# Editing a minibinder against a leucyl aminopeptidase

The surface this binder covers combines exposed hydrophobic side chains on strand and loop segments with open backbone groups and a charged rim. It belongs to a leucyl aminopeptidase from Caulobacteraceae, possibly a single domain of the enzyme. Every structure and binding outcome here is a model's prediction, and none is a laboratory measurement.

Target sequence: MNDYIELLGADGVPLRFRLNTRLEELPAMAGNFVCVRDKGGELEVICAGAANSLQSAAKAWKGARDKGAEALYVRLNVAGATRAQELDSLVERYKPAQVISEGPSA

Starting binder, 65 residues: SSAFEFWIVEELEKNFERYMSEPSRETIKELLREQGGKKEFRRILRRFLSKRGKAKEFDEIAAEL

This is the structural model for those sequences.
Amino acid sequence: MNDYIELLGADGVPLRFRLNTRLEELPAMAGNFVCVRDKGGELEVICAGAANSLQSAAKAWKGARDKGAEALYVRLNVAGATRAQELDSLVERYKPAQVISEGPSA
Amino acid sequence: SSAFEFWIVEELEKNFERYMSEPSRETIKELLREQGGKKEFRRILRRFLSKRGKAKEFDEIAAEL
Repeated sequence: MNDYIELLGADGVPLRFRLNTRLEELPAMAGNFVCVRDKGGELEVICAGAANSLQSAAKAWKGARDKGAEALYVRLNVAGATRAQELDSLVERYKPAQVISEGPSA
Repeated sequence: SSAFEFWIVEELEKNFERYMSEPSRETIKELLREQGGKKEFRRILRRFLSKRGKAKEFDEIAAEL
């Protein structure tokens, strides 16, 4: 898997994600994440999520592996409305089987 | 690792530039209200604002919350 991937939002704007290979290195920062597999040279998005802390992606990653995900990718995203918008955009385009939507913390 | 830490700092600063090209008191307050309990987030945000002459404003807002 590449160290970085770009997925497309609903309007075709590229969203860049970084490969996370060690769960202990998940940042304690807000962001979006995807769990993907290589399907014949194209990426299939098994899970897409928005998290108040990307450390919470570890649970979603384990569930996504059971559905065939091969890699976890993360994107820091500090604005809650933008995290939700980008998640909705990814869900619309990629139709992931699993969606994690964490609201902003108070 | 040092490379991972540099990535976090660089990505947060890009995020701050994207969402705060001209930082306002209300934008700073919103970010601190949502994520101000994260020590590393606060440190990097303060550093970003300090480069733009807004360290005092950050300190005032943080003291109010």

The binder's first helix lies across target M29, L76 and V78, while its second and third helices reach nearby loops. The starting design is the first lead, and each variant is built on the current lead. Edited residues are always the binder's.

## F4L, E34K and E40I

In the first helix, F4 touches target E25 and P27. In the second, E34 forms a salt bridge with target R83 and contacts P104 and S105. In the third, E40 rests on target M29. Against the starting design, predicted binding is stronger, and this variant becomes the current lead.

L4 keeps target E25, K34 hydrogen-bonds to the target's S105 backbone and touches A106, and I40 only grazes target M29. Binder W7 gains target V74, though several hydrogen bonds disappear. Removing a charge beside hydrophobic M29 may help, but no edit is tested alone.

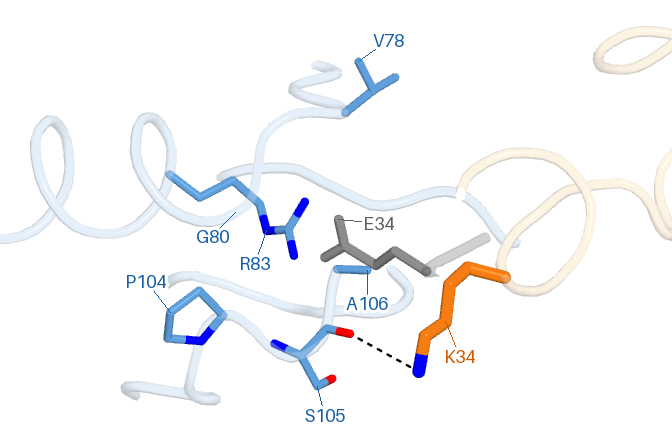
E34K near target R83, S105 and A106, with the old side chain gray, the new one orange and target residues blue. In every panel, a dashed line is a polar contact in that particular model; the text goes by what most predictions agree on, which may be fewer bonds.

## L4Y, K14Q and F41V

L4 touches target E25, first-helix K14 sits near the like-charged target R16, and third-helix F41 brushes target M29 and V78. These edits are predicted to make the binder bind worse, so the lead stays.

Y4 adds a hydrogen bond to the target's E25 backbone, Q14 has no lasting contact, and V41 rests on target M29. These contacts look harmless and leave the loss unexplained.

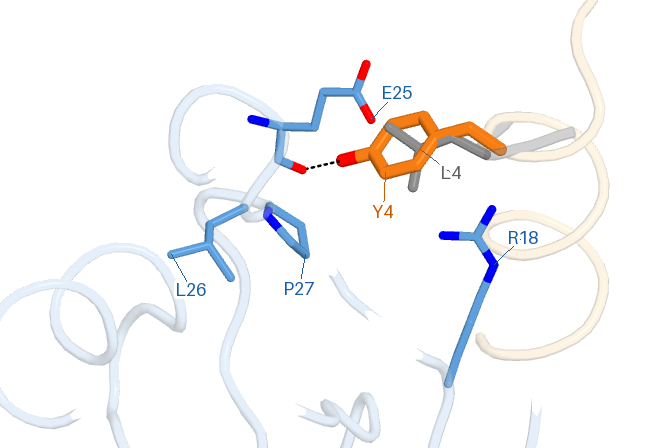
L4Y near target R18, E25 and P27.

## I8V, R18V and K34R

In the first helix, I8 touches target M29 and L76, while binder R18 lies near target R75 and pairs with E86. K34 contacts target S105 and A106. When these edits enter the current lead, modelled binding weakens, and they are dropped.

The shorter V8 loses target L76, V18 loses the salt bridge, and R34 sits near positively charged target R83. Thinner packing and repulsion could both contribute.

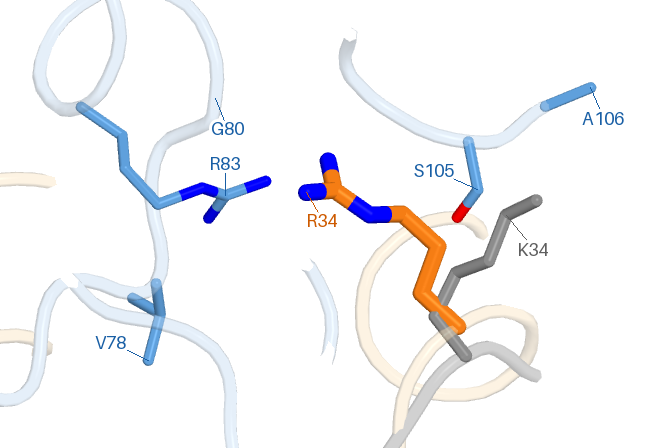
K34R near target R83, S105 and A106.

## L4I, E30M and K38V

L4 touches target E25, second-helix E30 has no lasting contact, and loop residue K38 rests on target A28. With these edits in place, predicted binding is stronger than for the current lead, and all three are kept.

I4 and V38 retain the same partners, and M30 makes no stable contact. Elsewhere, binder Q35 gains a hydrogen bond to the target's A30 backbone, and F41 settles onto target M29. The benefit may come from a closer fit along this loop.

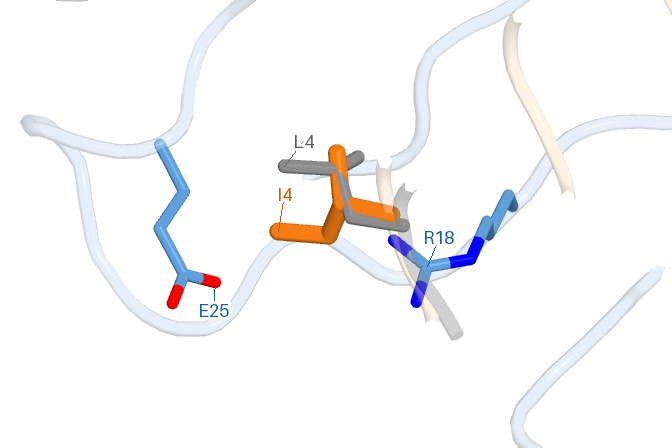
L4I beside target R18 and E25.

## I4E, K14F and Y19Q

I4 touches target E25, K14 lies near target R16, and first-helix Y19 covers target A79 and T82. Under these edits, the interface is expected to weaken, and the lead is unchanged.

E4 pairs with target R18 but also sits beside negatively charged E25. F14 finds no partner, and Q19 trades packing for hydrogen bonds to target N77 and the A79 backbone. Binder I8 loses target L76. The new polar contacts may not repay the lost packing.

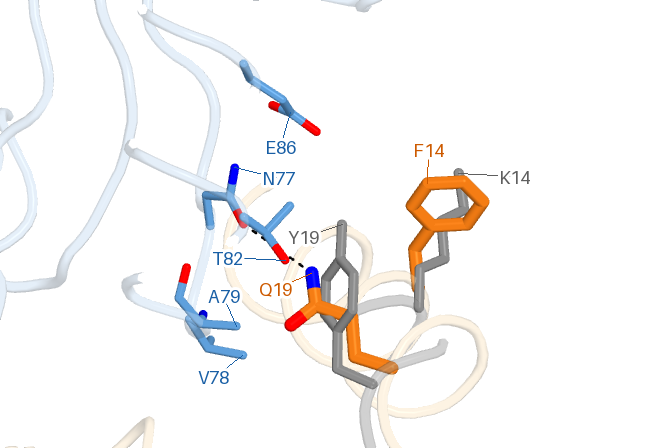
Y19Q and K14F, shown with target N77, A79 and T82.

## I8F, L12F and I40V

I8 and its helix neighbour L12 both touch target M29 and L76, while I40 grazes M29. Against the current lead, predicted binding is far weaker, and the variant is discarded.

The model finds no reliable placement for the binder, so there are no new contacts to interpret. Two aromatic rings may overfill space that suits aliphatic side chains.

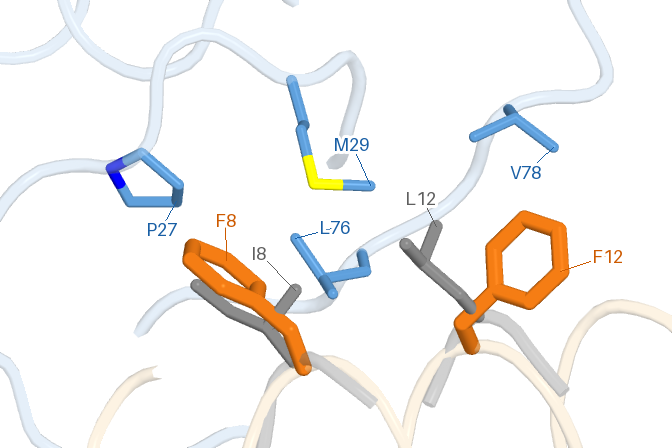
I8F and L12F, shown with target M29, L76 and V78.

## I4V, L12F and F41Q

I4 touches target E25, L12 contacts target M29 and L76, and F41 rests on M29. This combination is predicted to make binding much worse, and the lead stands.

The binder's position is again uncertain. L12F, shared with the previous variant, is a suspect, although a polar glutamine replacing the ring beside target M29 could also hurt.

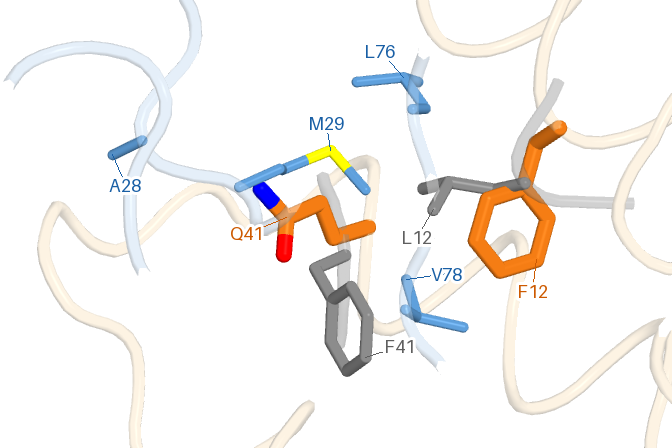
L12F and F41Q, shown with target M29, L76 and V78.

## Y19Q, S21K and Q35M

Y19 covers target A79 and T82, loop residue S21 has no lasting contact, and second-helix Q35 hydrogen-bonds to the target's A30 backbone. When these edits are introduced, computed binding is essentially unchanged, and the current lead is retained.

Q19 hydrogen-bonds to target N77 and A79, and K21 stays free. M35 lies against target M29, A30 and V78. This added hydrophobic contact might offset a cost at position 19.

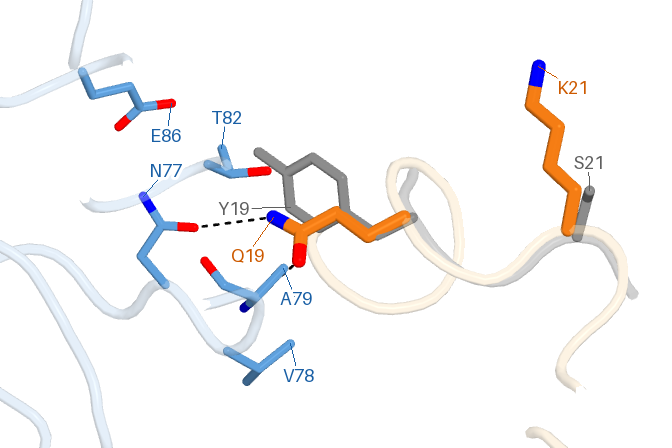
Y19Q and S21K, shown with target N77, A79 and T82.

## K29L, K34E and I44A

K34 contacts target S105. Neither K29 in the second helix nor I44 in the third touches the target consistently. With these edits in place, predicted binding is far weaker than for the current lead, and none is kept.

No dependable binding arrangement emerges. Shrinking I44 might destabilize the binder's own helix packing, though the contacts cannot establish this.

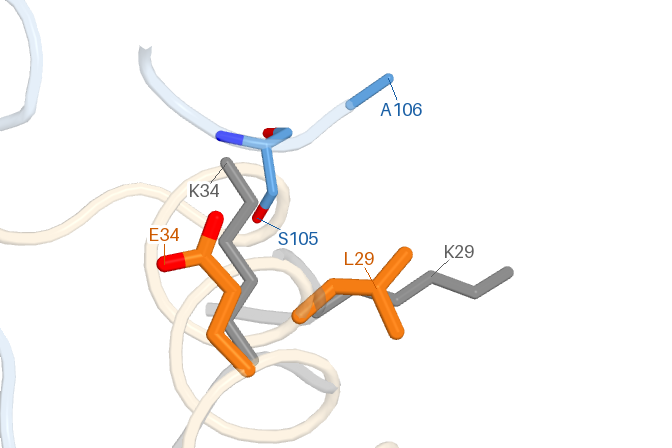
K34E and K29L, overlaid on the earlier design's pose, with target S105 and A106.

## I4Y, F16E and R18Y

I4 touches target E25, first-helix F16 rests on target V78, and binder R18 lies near target R75. Under these edits, the modelled interface becomes much weaker, so the lead stays.

The binder sits differently. Its Y4 moves to target M29, E16 has no lasting contact, and Y18 meets target Y4 and R16. Replacing the ring over target V78 with a charge plausibly removes an anchor.

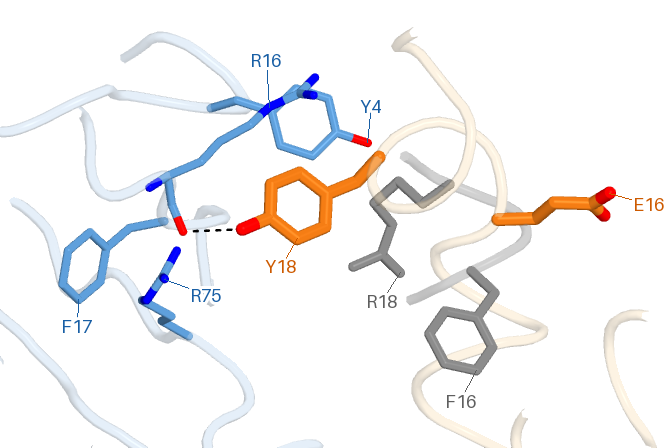
R18Y and F16E, with the old binder overlaid on the variant's pose, near target Y4, R16 and R75.

## Y19Q, K29L and V38K

Y19 covers target A79 and T82, K29 has no lasting contact, and V38 touches target A28. Against the current lead, predicted binding is weaker, and the edits are dropped.

Q19 again swaps packing for hydrogen bonds, L29 stays free, and K38 retains target A28. Binder F41 loses target M29, so reduced packing may be responsible. K29L appears here with a milder loss than before, suggesting it does not alone explain the earlier collapse.

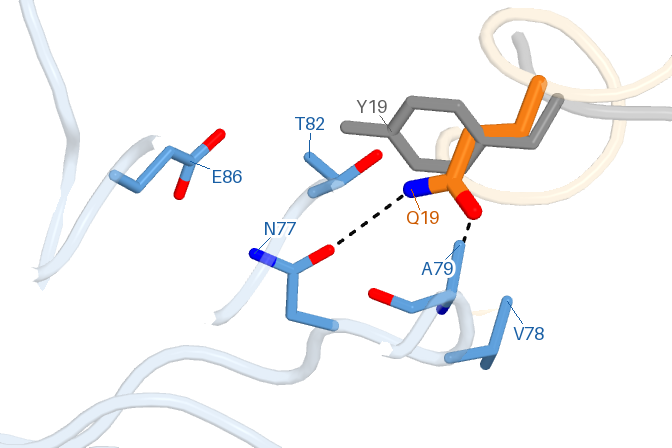
Y19Q near target N77, A79 and T82.

## I4N, N15M and F16W

I4 touches target E25. First-helix N15 hydrogen-bonds to the backbone of target L76 and V78, and F16 rests on V78. These edits are predicted to make the binder bind far worse, and the lead holds.

The model cannot place this variant reliably. Methionine cannot reproduce asparagine's backbone hydrogen bonds, and tryptophan may be too bulky beside target V78.

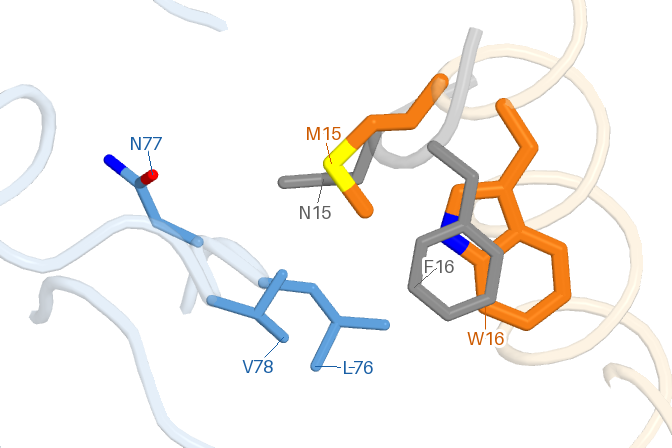
N15M and F16W, shown with target L76, N77 and V78.

## A3E, I4E and L12M

First-helix A3 grazes target R18, I4 touches target E25, and L12 contacts target M29 and L76. When these edits enter the current lead, computed binding is greatly weakened, and they are discarded.

E3 has no lasting contact, and E4 again lies between target R18 and E25. M12 keeps its partners and adds target V78. Binder W7 loses target Y4, and Q35 loses its bond to target A30. Charge repulsion and altered packing may contribute, but the contacts hardly explain so large a loss.

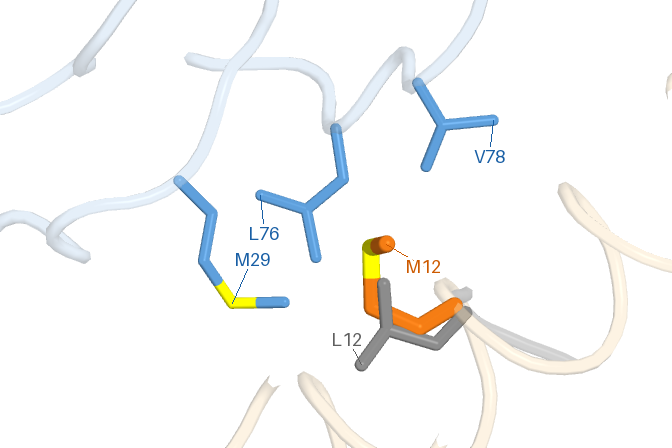
L12M among target M29, L76 and V78.

## R18K, K34E and Q35Y

Binder R18 lies near target R75, K34 contacts target S105, and Q35 bonds to the target's A30 backbone. With these edits in place, predicted binding is stronger, and this variant becomes the current lead.

K18 has no lasting contact, possibly easing repulsion. E34, the starting residue restored, hydrogen-bonds to target S105. Y35 covers target M29 and A30 while bonding to the N52 backbone, a plausible use of both its ring and its hydroxyl. Binder I8 gains target P27, and M20 gains target V78. Since K34E is tolerated here, I44A looks more suspect in the earlier collapse.

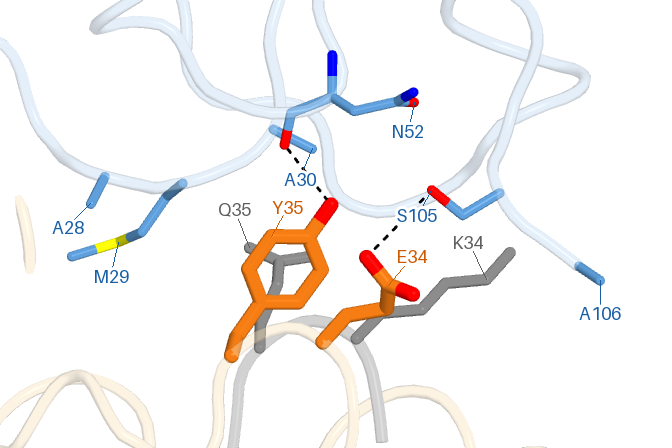
Q35Y and K34E, shown with target M29, A30, N52 and S105.

## E11L, F16A and Y19F

First-helix E11 touches target L76, F16 rests on target V78, and Y19 covers target A79 and T82. Under these edits, the interface is expected to become far weaker, and the lead is unchanged.

The binder's placement is unresolved. Alanine would leave a gap over target V78, a likely cost, though the other edits may share responsibility.

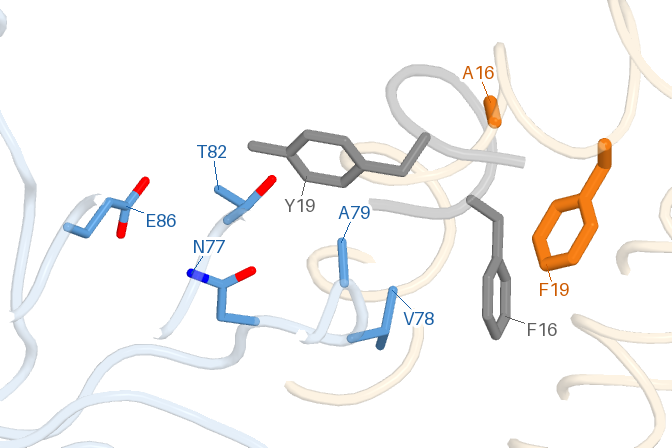
Y19F and F16A, overlaid on the earlier design's pose, with target V78, A79 and T82.

## F16I, M30L and I40F

F16 rests on target V78, while M30 and I40 only brush target A106 and M29, respectively. Against the current lead, predicted binding is far weaker, and the variant is set aside.

No trustworthy pose results. Isoleucine is hydrophobic but lacks a flat ring, so position 16 may depend on shape. F40 could also crowd its surroundings.

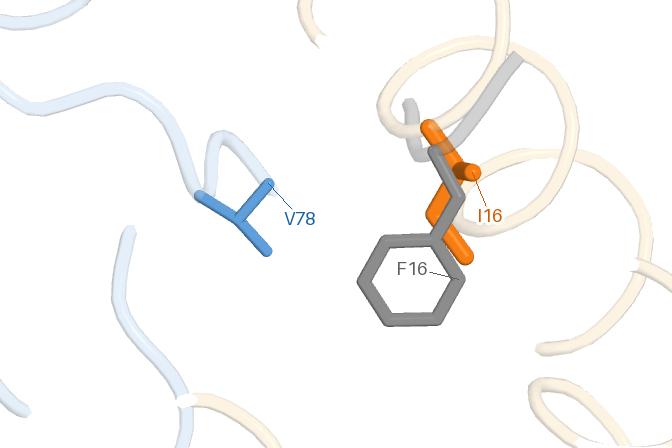
F16I beside target V78.

## S1T, L12I and V38Y

Terminal S1 grazes target E25, L12 contacts target M29 and L76, and V38 brushes target A28 and M29. These edits are predicted to make binding much worse, so the lead stays.

The model again gives no reliable placement. Isoleucine matches leucine's size but branches closer to the backbone, which may spoil the fit. The bulkier Y38 is another possible cause.

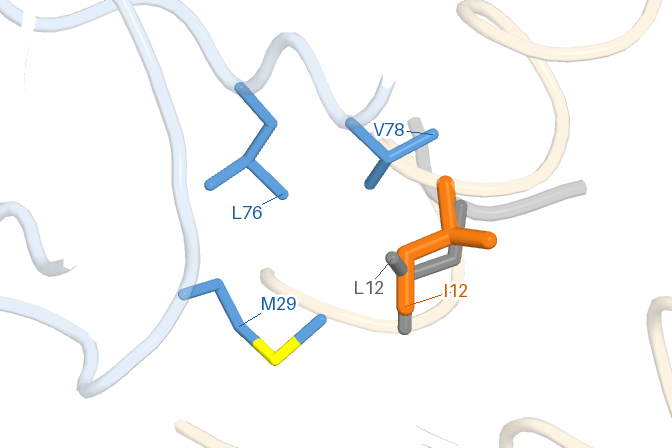
L12I, shown with target M29, L76 and V78.

## What this target wants from a binder

The best design is the lead carrying R18K, K34E and Q35Y. Its predicted binding is far stronger than the starting design's, and its interface is modelled with confidence. Its net edits are F4I, R18K, E30M, Q35Y, K38V and E40I.

Final sequence: SSAIEFWIVEELEKNFEKYMSEPSRETIKMLLREYGGVKIFRRILRRFLSKRGKAKEFDEIAAEL

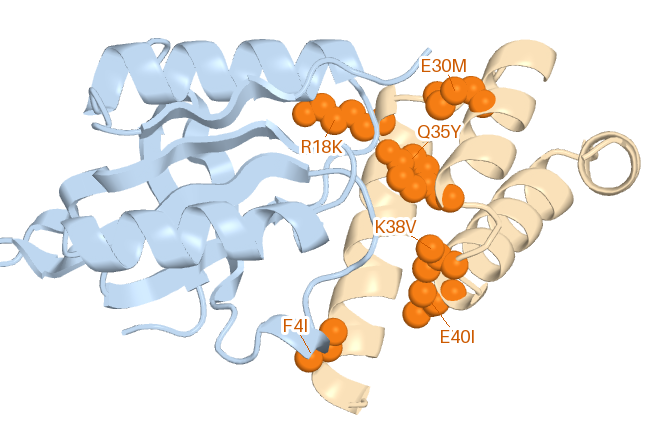
The final complex, with the target pale blue, the binder pale orange and side chains that differ from the start as orange spheres.

The predictions favor close hydrophobic coverage of target M29, L76 and V78 by binder W7, I8, L12, F16 and F41, with N15 bonding to the target's V78 backbone. Leucine at 12 and phenylalanine at 16 look especially worth preserving: every variant replacing either is predicted to bind far worse, although each carries other edits.

Around that centre, the predictions favor isoleucine or leucine at binder position 4 beside target E25, tyrosine at 19 over target A79 and T82, and tyrosine at 35 spanning target M29, A30 and N52. Either glutamate or lysine at 34 can engage target S105. They argue against acidic residues at binder positions 4 and 16, reshaping the central hydrophobic side chains, and giving up packing merely to add hydrogen bonds.